# Mutating a nanobody against a bacterial DUF1330 domain-containing protein

Target, a DUF1330 domain-containing protein: MAAYLVAFVTAHGLDWFSAYQANVPPIVRKHGGRYLAVPKSIPNAVEILEGMASAPGAIVLFSFPSMPAIKAFLADPNYAPYRNARIAATESTFFAFENDDGASQFLGQ

Starting nanobody, numbered sequentially along the chain: QLQLVESGGGLVQAGGSMRLSCAASRNAIFSYMGWHRQAPGKQRELVAKIVDDIIYYADSVKGRFTISRDNTKNTVYLQMNSLKVEDTAVYYCAAIIDDDPYTYWGQGTQVTVSS

Folding the sequences together gives this model.
Amino acid sequence: MAAYLVAFVTAHGLDWFSAYQANVPPIVRKHGGRYLAVPKSIPNAVEILEGMASAPGAIVLFSFPSMPAIKAFLADPNYAPYRNARIAATESTFFAFENDDGASQFLGQ
Amino acid sequence: QLQLVESGGGLVQAGGSMRLSCAASRNAIFSYMGWHRQAPGKQRELVAKIVDDIIYYADSVKGRFTISRDNTKNTVYLQMNSLKVEDTAVYYCAAIIDDDPYTYWGQGTQVTVSS
């Protein structure tokens, strides 16, 4: 069905971000992806409500048509310069998972 | 598939030096080569990384640790000087290849700094 990409990003600095913000969204769309949630701005956009000793500076949520689509986005040669700029300037962790049609059991249909 | 093998860890006295090595199993264009560490009960943390020609160090190791690489051997090194007890951790090598979505990790090597 759909797959979701969750990006935790803590930046060392912000010089990379303007070019990334301008050039990466079309590449996300090329692979059928959509931004679901993007923090308003500033690096301290994440509030800890329960547990955990620390949080990332930002969390970004995406949907894609599939897990292969997410992997194709990450491996796209057109993304590589922006991916490398992000990796150089941040500590990032990306998680991905698929939507399971079986979730209808919890929702009662 | 890419394999990373760390070596060079062990026991060292505080104030001492140690050099870690991480060899990749094959040639590739690396977006990222770096070192992370995990102390008991703590999360894995970045120590140092090389992305293209850009080098970054965590504040806790800056001035004491030096990361370098030898592209002819597909190897990244971590020279650790002026070691402190707080540097005791399992040290992991990590790499990312330009055309691959995954981060590859080594098995880790224990570094123990005794006072």

All structures and changes in binding described here come from computation, not experiment.

## 1. Asp98→Ser + Tyr102→Glu

With Asp98→Ser + Tyr102→Glu in the binder's CDR3, predicted affinity decreases sharply. Originally, Tyr102 hydrogen-bonds to target Lys71, while Asp98 only grazes target Leu74, Ala75, Arg83 and Asn84. Glutamate could in principle pair with lysine, yet the candidate has no reliable binding pose. The starting design remains the incumbent, the best so far.

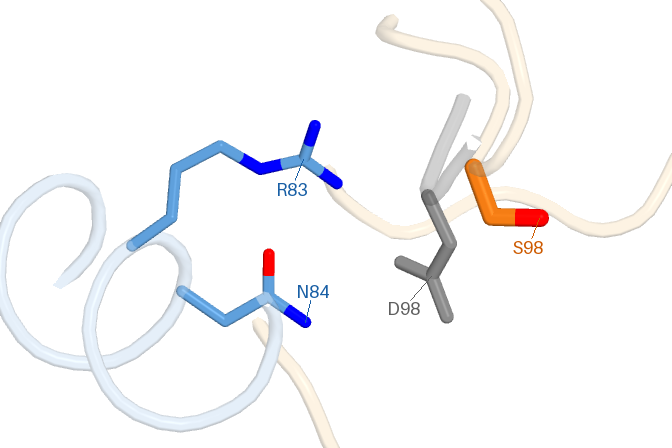
Asp98→Ser beside target Arg83 and Asn84, with the old side chain gray, the new one orange and target residues blue. Each close-up shows one of several predicted models, with close polar atoms joined by dashes; a bond that most other predictions lack is treated as absent in the text.

## 2. Ser31→Gln + Tyr102→Gly

The pair Ser31→Gln + Tyr102→Gly is expected to reduce affinity greatly. Both original residues make hydrogen bonds, Ser31 of CDR1 to target Asn84 and Tyr102 to target Lys71. Glutamine may overshoot its partner, and glycine has no side chain to offer. Either could explain why the candidate cannot be placed confidently.

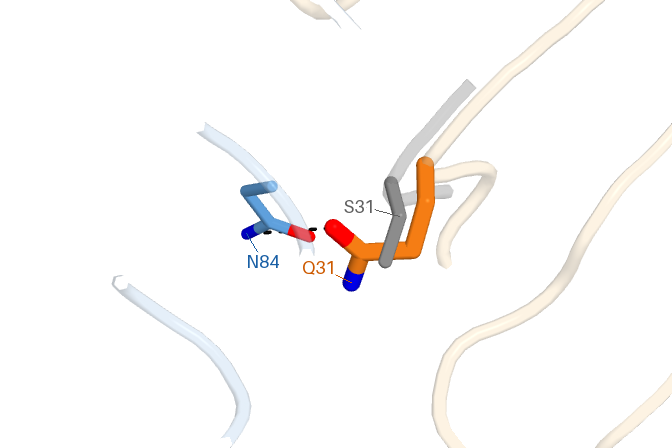
Ser31→Gln beside target Asn84.

## 3. Pro101→Tyr + Tyr102→Arg

A candidate carrying Pro101→Tyr + Tyr102→Arg is predicted to bind far worse. The incumbent's Pro101 rests against Lys71 and Leu74 on a target helix, and its ring may also stiffen CDR3 next to Tyr102. With both residues replaced, no convincing pose emerges, and their effects cannot be separated here.

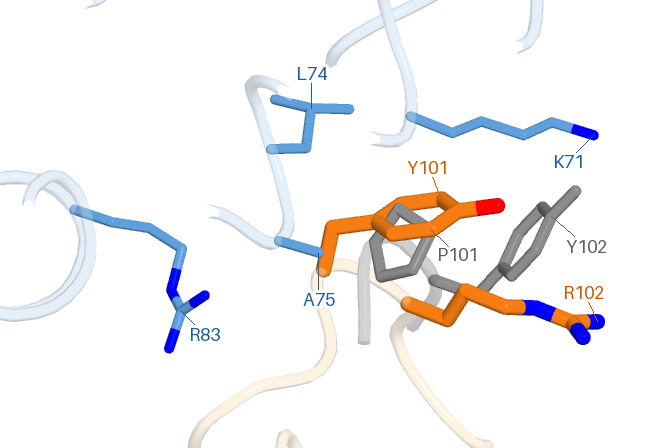
Pro101→Tyr + Tyr102→Arg with target Lys71, Leu74, Ala75 and Arg83.

## 4. Tyr102→Arg

On its own, Tyr102→Arg causes a large decrease in predicted affinity. It replaces the neutral, aromatic partner of target Lys71 with a flexible cation, and the pose becomes uncertain. Charge repulsion is plausible, but the glutamate and glycine candidates also fare badly, so losing the tyrosine may be the common cause.

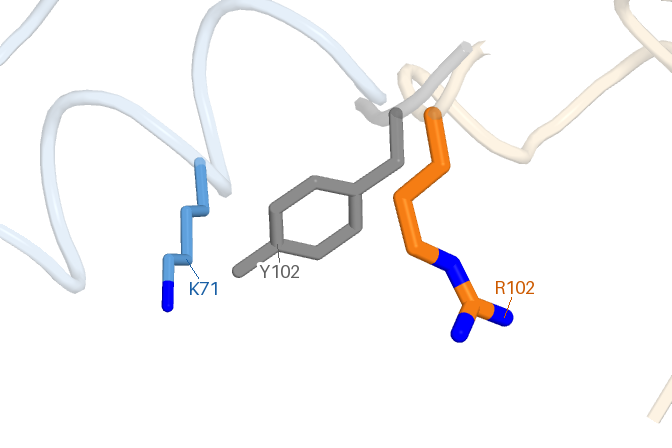
Tyr102→Arg beside target Lys71.

## 5. Ile54→Asp

The CDR2 mutation Ile54→Asp is expected to reduce affinity severely. Ile54 lies against target Ala88, whereas the aspartate candidate finds no dependable placement. Alanine's methyl group cannot compensate a carboxylate for lost water, which suggests that this contact needs a nonpolar partner.

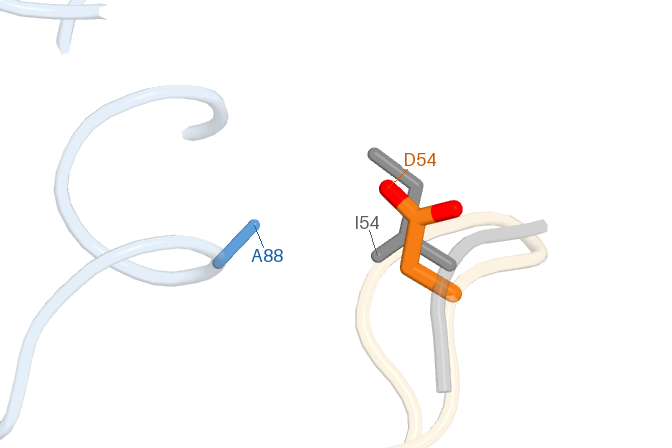
Ile54→Asp beside target Ala88.

## 6. Val51→Met + Pro101→Gln

Predicted affinity decreases steeply with Val51→Met + Pro101→Gln. Val51 in CDR2 nestles against Asn84, Ile87 and Ala88 on a target helix, and Pro101 meets target Lys71 and Leu74. Longer, more flexible side chains may fit these places poorly, although the new pose is too uncertain to show which matters.

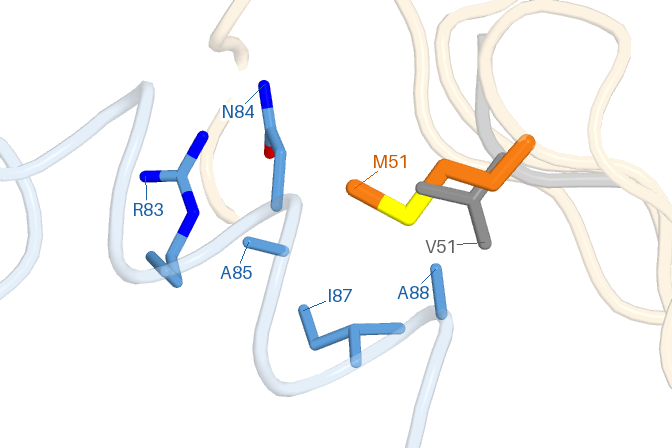
Val51→Met with target Arg83, Asn84, Ala85, Ile87 and Ala88.

## 7. Asp52→Thr + Asp98→Ala

The pair Asp52→Thr + Asp98→Ala is expected to enhance affinity, and this candidate becomes the incumbent. In CDR2, Thr52 packs against target Asn84, which Asp52 only brushes. In CDR3, Ala98 keeps just a glancing contact with target Arg83. The gain might reflect the added packing or the removal of a carboxylate that lacks a good partner; this comparison cannot assign the credit.

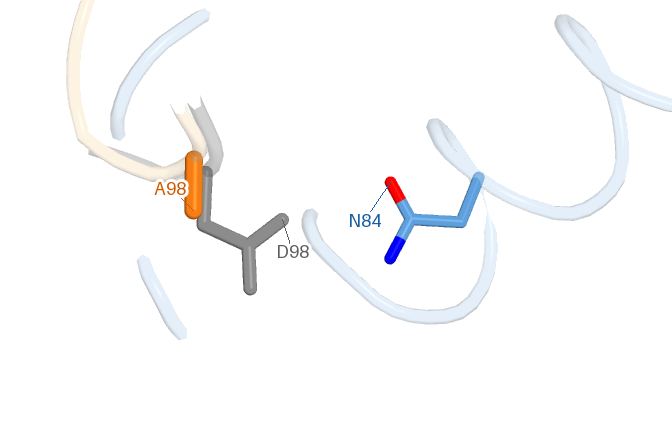
Asp98→Ala near target Asn84.

## 8. Thr52→Asn + Pro101→Trp

With Thr52→Asn + Pro101→Trp, the nanobody is predicted to bind much worse than the new incumbent. The mutations replace the threonine against target Asn84 and the proline against target Lys71 and Leu74, leaving no trustworthy pose. A bulky indole may crowd the helix where proline fits, but the asparagine could also contribute.

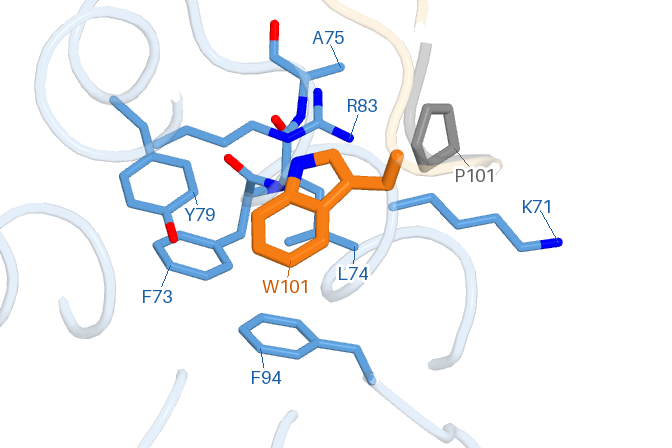
Pro101→Trp laid onto the earlier design's pose, among target residues including Lys71, Leu74, Tyr79 and Arg83.

## 9. Val51→Ile + Pro101→Tyr

Combining Val51→Ile + Pro101→Tyr greatly decreases predicted affinity. Isoleucine adds only one carbon where valine meets target Asn84, Ile87 and Ala88, while tyrosine is a drastic replacement for proline. The candidate's placement is unresolved. Repeated losses when Pro101 changes suggest that it matters, though another mutation accompanies it each time.

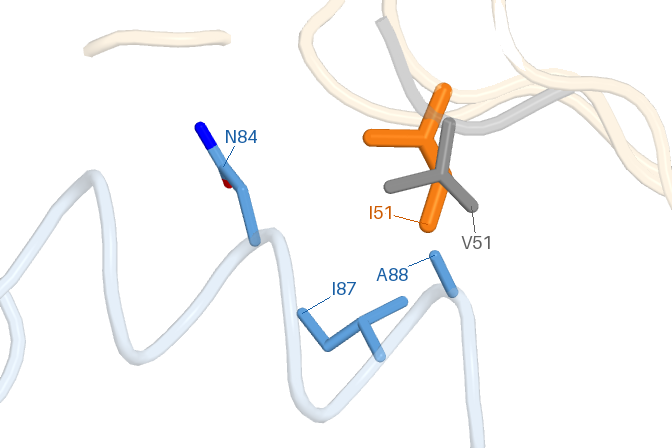
Val51→Ile with target Asn84, Ile87 and Ala88.

## 10. Thr52→Asn + Ile96→Asp

The mutations Thr52→Asn + Ile96→Asp are expected to reduce affinity substantially. In the incumbent, Thr52 sits against target Asn84, and Ile96 of CDR3 lightly touches target Arg83 and Ile87. The candidate yields no credible complex. Placing a charge near the target's nonpolar Ile87 may be costly, even with an arginine nearby, but that effect is not isolated.

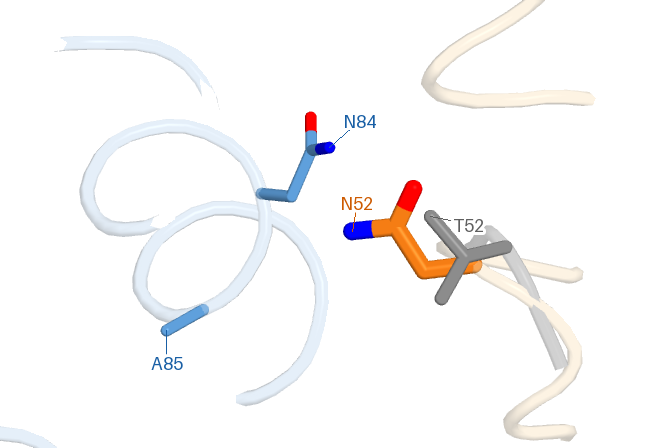
Thr52→Asn overlaid on the earlier design's pose, beside target Asn84 and Ala85.

## 11. Ile96→Leu + Tyr102→His

A candidate with Ile96→Leu + Tyr102→His is predicted to bind far worse. The incumbent's Tyr102 both hydrogen-bonds to target Lys71 and leans against it. Histidine has a shorter reach, and leucine shifts the branching near target Arg83 and Ile87. Losing a reliable pose to such modest changes suggests that shape matters at one or both positions.

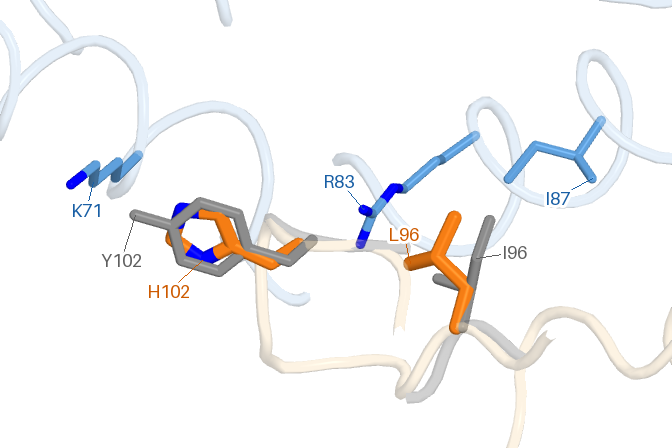
Ile96→Leu + Tyr102→His with target Lys71, Arg83 and Ile87.

## 12. Tyr32→Lys + Lys49→Ala

After Tyr32→Lys + Lys49→Ala, predicted affinity decreases sharply. Tyr32 in CDR1 covers target Ile87. Lys49 in CDR2 hydrogen-bonds to target His12 and the backbone of target Ile87 and Thr90, and lies along target Ala88. Alanine cannot supply those bonds, while Lys32 brings charge to a hydrophobic contact. Either change could account for the absence of a clear pose.

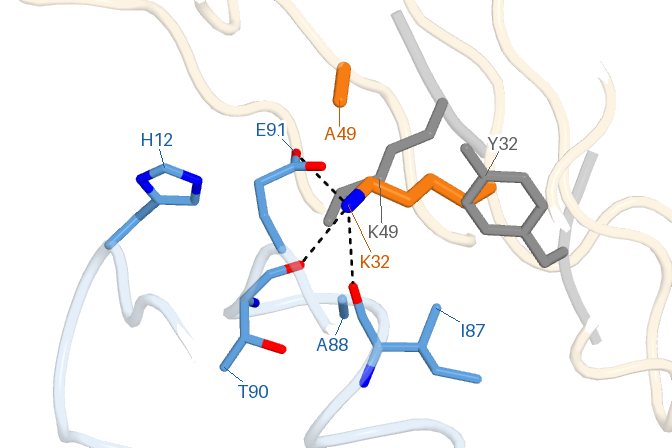
Tyr32→Lys + Lys49→Ala with target His12, Ile87, Ala88, Thr90 and Glu91.

## 13. Ile96→Trp

The single mutation Ile96→Trp is expected to reduce affinity greatly. Although Ile96 only skims target Arg83 and Ile87, tryptophan leaves the binder without a settled placement. Light contact need not mean spare room: the large ring may crowd the target or reshape CDR3.

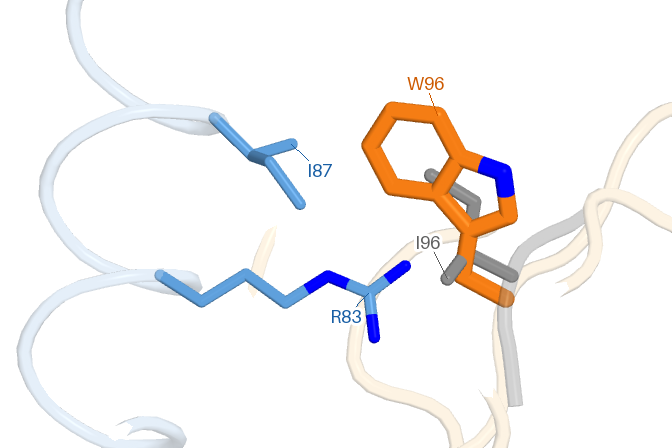
Ile96→Trp beside target Arg83 and Ile87.

## 14. Tyr32→Phe + Asp100→Met

With Tyr32→Phe + Asp100→Met, predicted affinity increases, and both mutations are carried forward. Phe32 retains the packing against target Ile87, so the hydroxyl appears dispensable. Met100 keeps the backbone hydrogen bond to target Arg83, and the backbone of binder Ala98 now bonds to that arginine too. Removing the charge may let CDR3 settle more favorably, but neither mutation is tested alone.

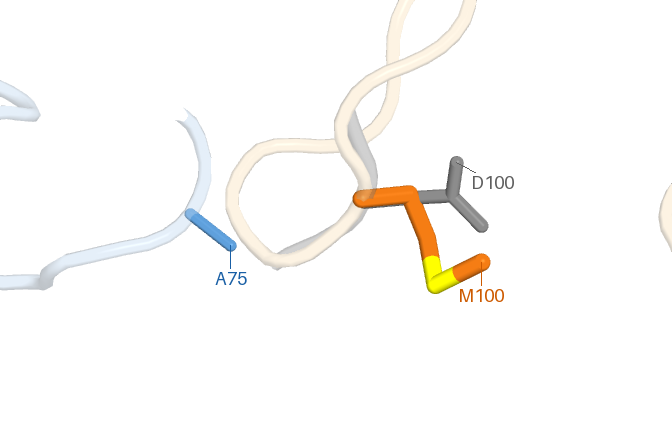
Asp100→Met near target Ala75.

## 15. Thr52→Asp

The reversion Thr52→Asp gives a candidate that is predicted to bind better and becomes the incumbent. Packing against target Asn84 dwindles to a faint touch, and binder Tyr102 stops packing against target Lys71 while keeping its hydrogen bond. These contacts do not explain the gain. The result hints that Asp98→Ala is the useful half of candidate 7, although the surrounding sequence now differs.

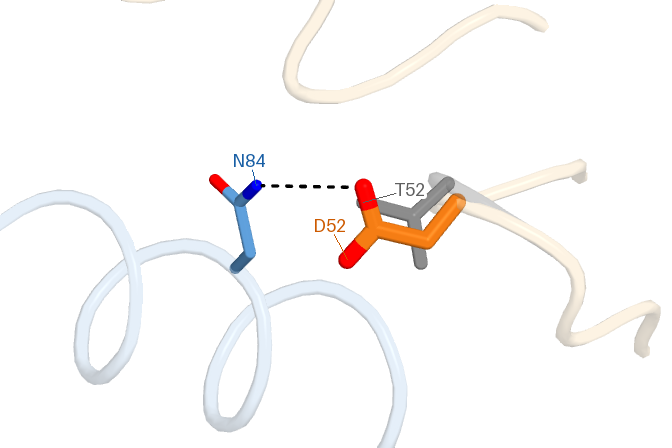
Thr52→Asp beside target Asn84.

## 16. Val51→Trp

Introducing Val51→Trp decreases predicted affinity by a wide margin. Valine fits against target Asn84, Ile87 and Ala88, whereas the tryptophan candidate cannot be positioned with confidence. Crowding is a likely cause, consistent with the poor outcomes of the paired candidates that put methionine or isoleucine here.

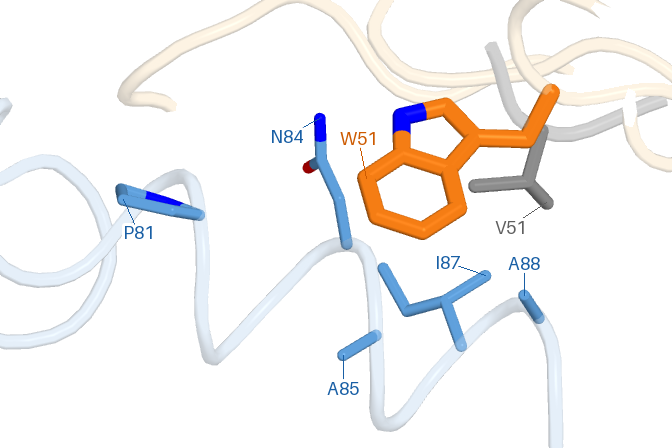
Val51→Trp superposed on the earlier design's pose, with target Pro81, Asn84, Ala85, Ile87 and Ala88.

## 17. Ile97→Ala + Ala98→Asp

In CDR3, Ile97→Ala + Ala98→Asp is expected to reduce affinity severely. Both incumbent residues hydrogen-bond to target Arg83 through their backbones. Those bonds disappear: Ala97 merely grazes the arginine, and Asp98 brushes target Ala75, Arg83 and Asn84 without forming a salt bridge. One or both side chains probably influence how the loop presents its backbone.

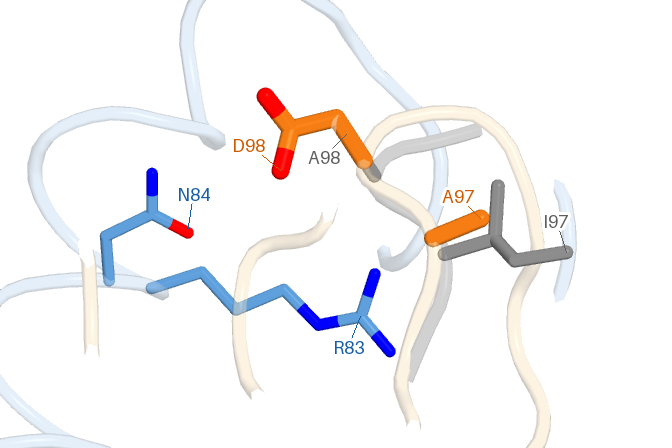
Ile97→Ala + Ala98→Asp with target Arg83 and Asn84.

## What the predictions favor

The best design overall is candidate 15, which differs from the start by Tyr32→Phe + Asp98→Ala + Asp100→Met. It is predicted to bind far better than the starting nanobody, and its interface is modelled with confidence.

Final sequence: QLQLVESGGGLVQAGGSMRLSCAASRNAIFSFMGWHRQAPGKQRELVAKIVDDIIYYADSVKGRFTISRDNTKNTVYLQMNSLKVEDTAVYYCAAIIADMPYTYWGQGTQVTVSS

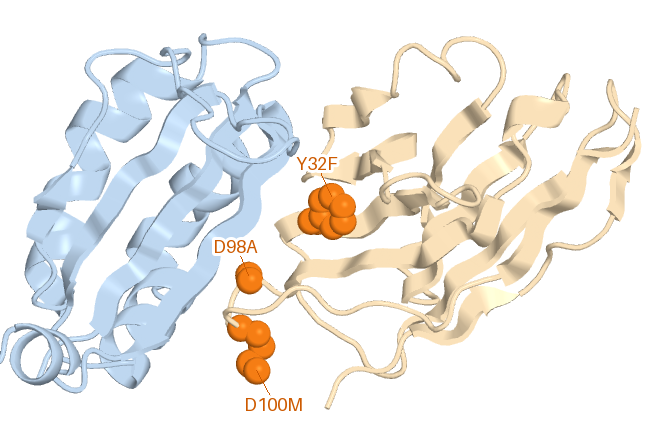
The final complex, with the target pale blue, the binder pale orange and the side chains of Phe32, Ala98 and Met100 as orange spheres.

Against the target helix bearing Asn84, Ile87 and Ala88, the predictions favor closely fitted nonpolar binder residues: an aromatic ring at 32, a compact valine at 51 and isoleucine at 54. Hydrogen bonds border this patch, from binder Ser31 to target Asn84 and from binder Lys49 to target His12 and the target backbone. Binder Tyr56 and framework Leu46 meet target His12 and Glu91 respectively, but their preferences are untested.

In CDR3, the favored arrangement offers the backbone of binder residues 97, 98 and 100 to target Arg83, with uncharged side chains at those positions. Binder Pro101 fits against target Lys71 and Leu74, and binder Tyr102 hydrogen-bonds to that lysine.

The clearest things to avoid in the binder are tryptophan at 51 or 96, aspartate at 54 and arginine in place of Tyr102. Paired mutations also caution against replacing Lys49 or Pro101, and against adding an acid simply because a target cation is nearby. Charge is best judged site by site, since at binder position 52 the predictions prefer aspartate to threonine.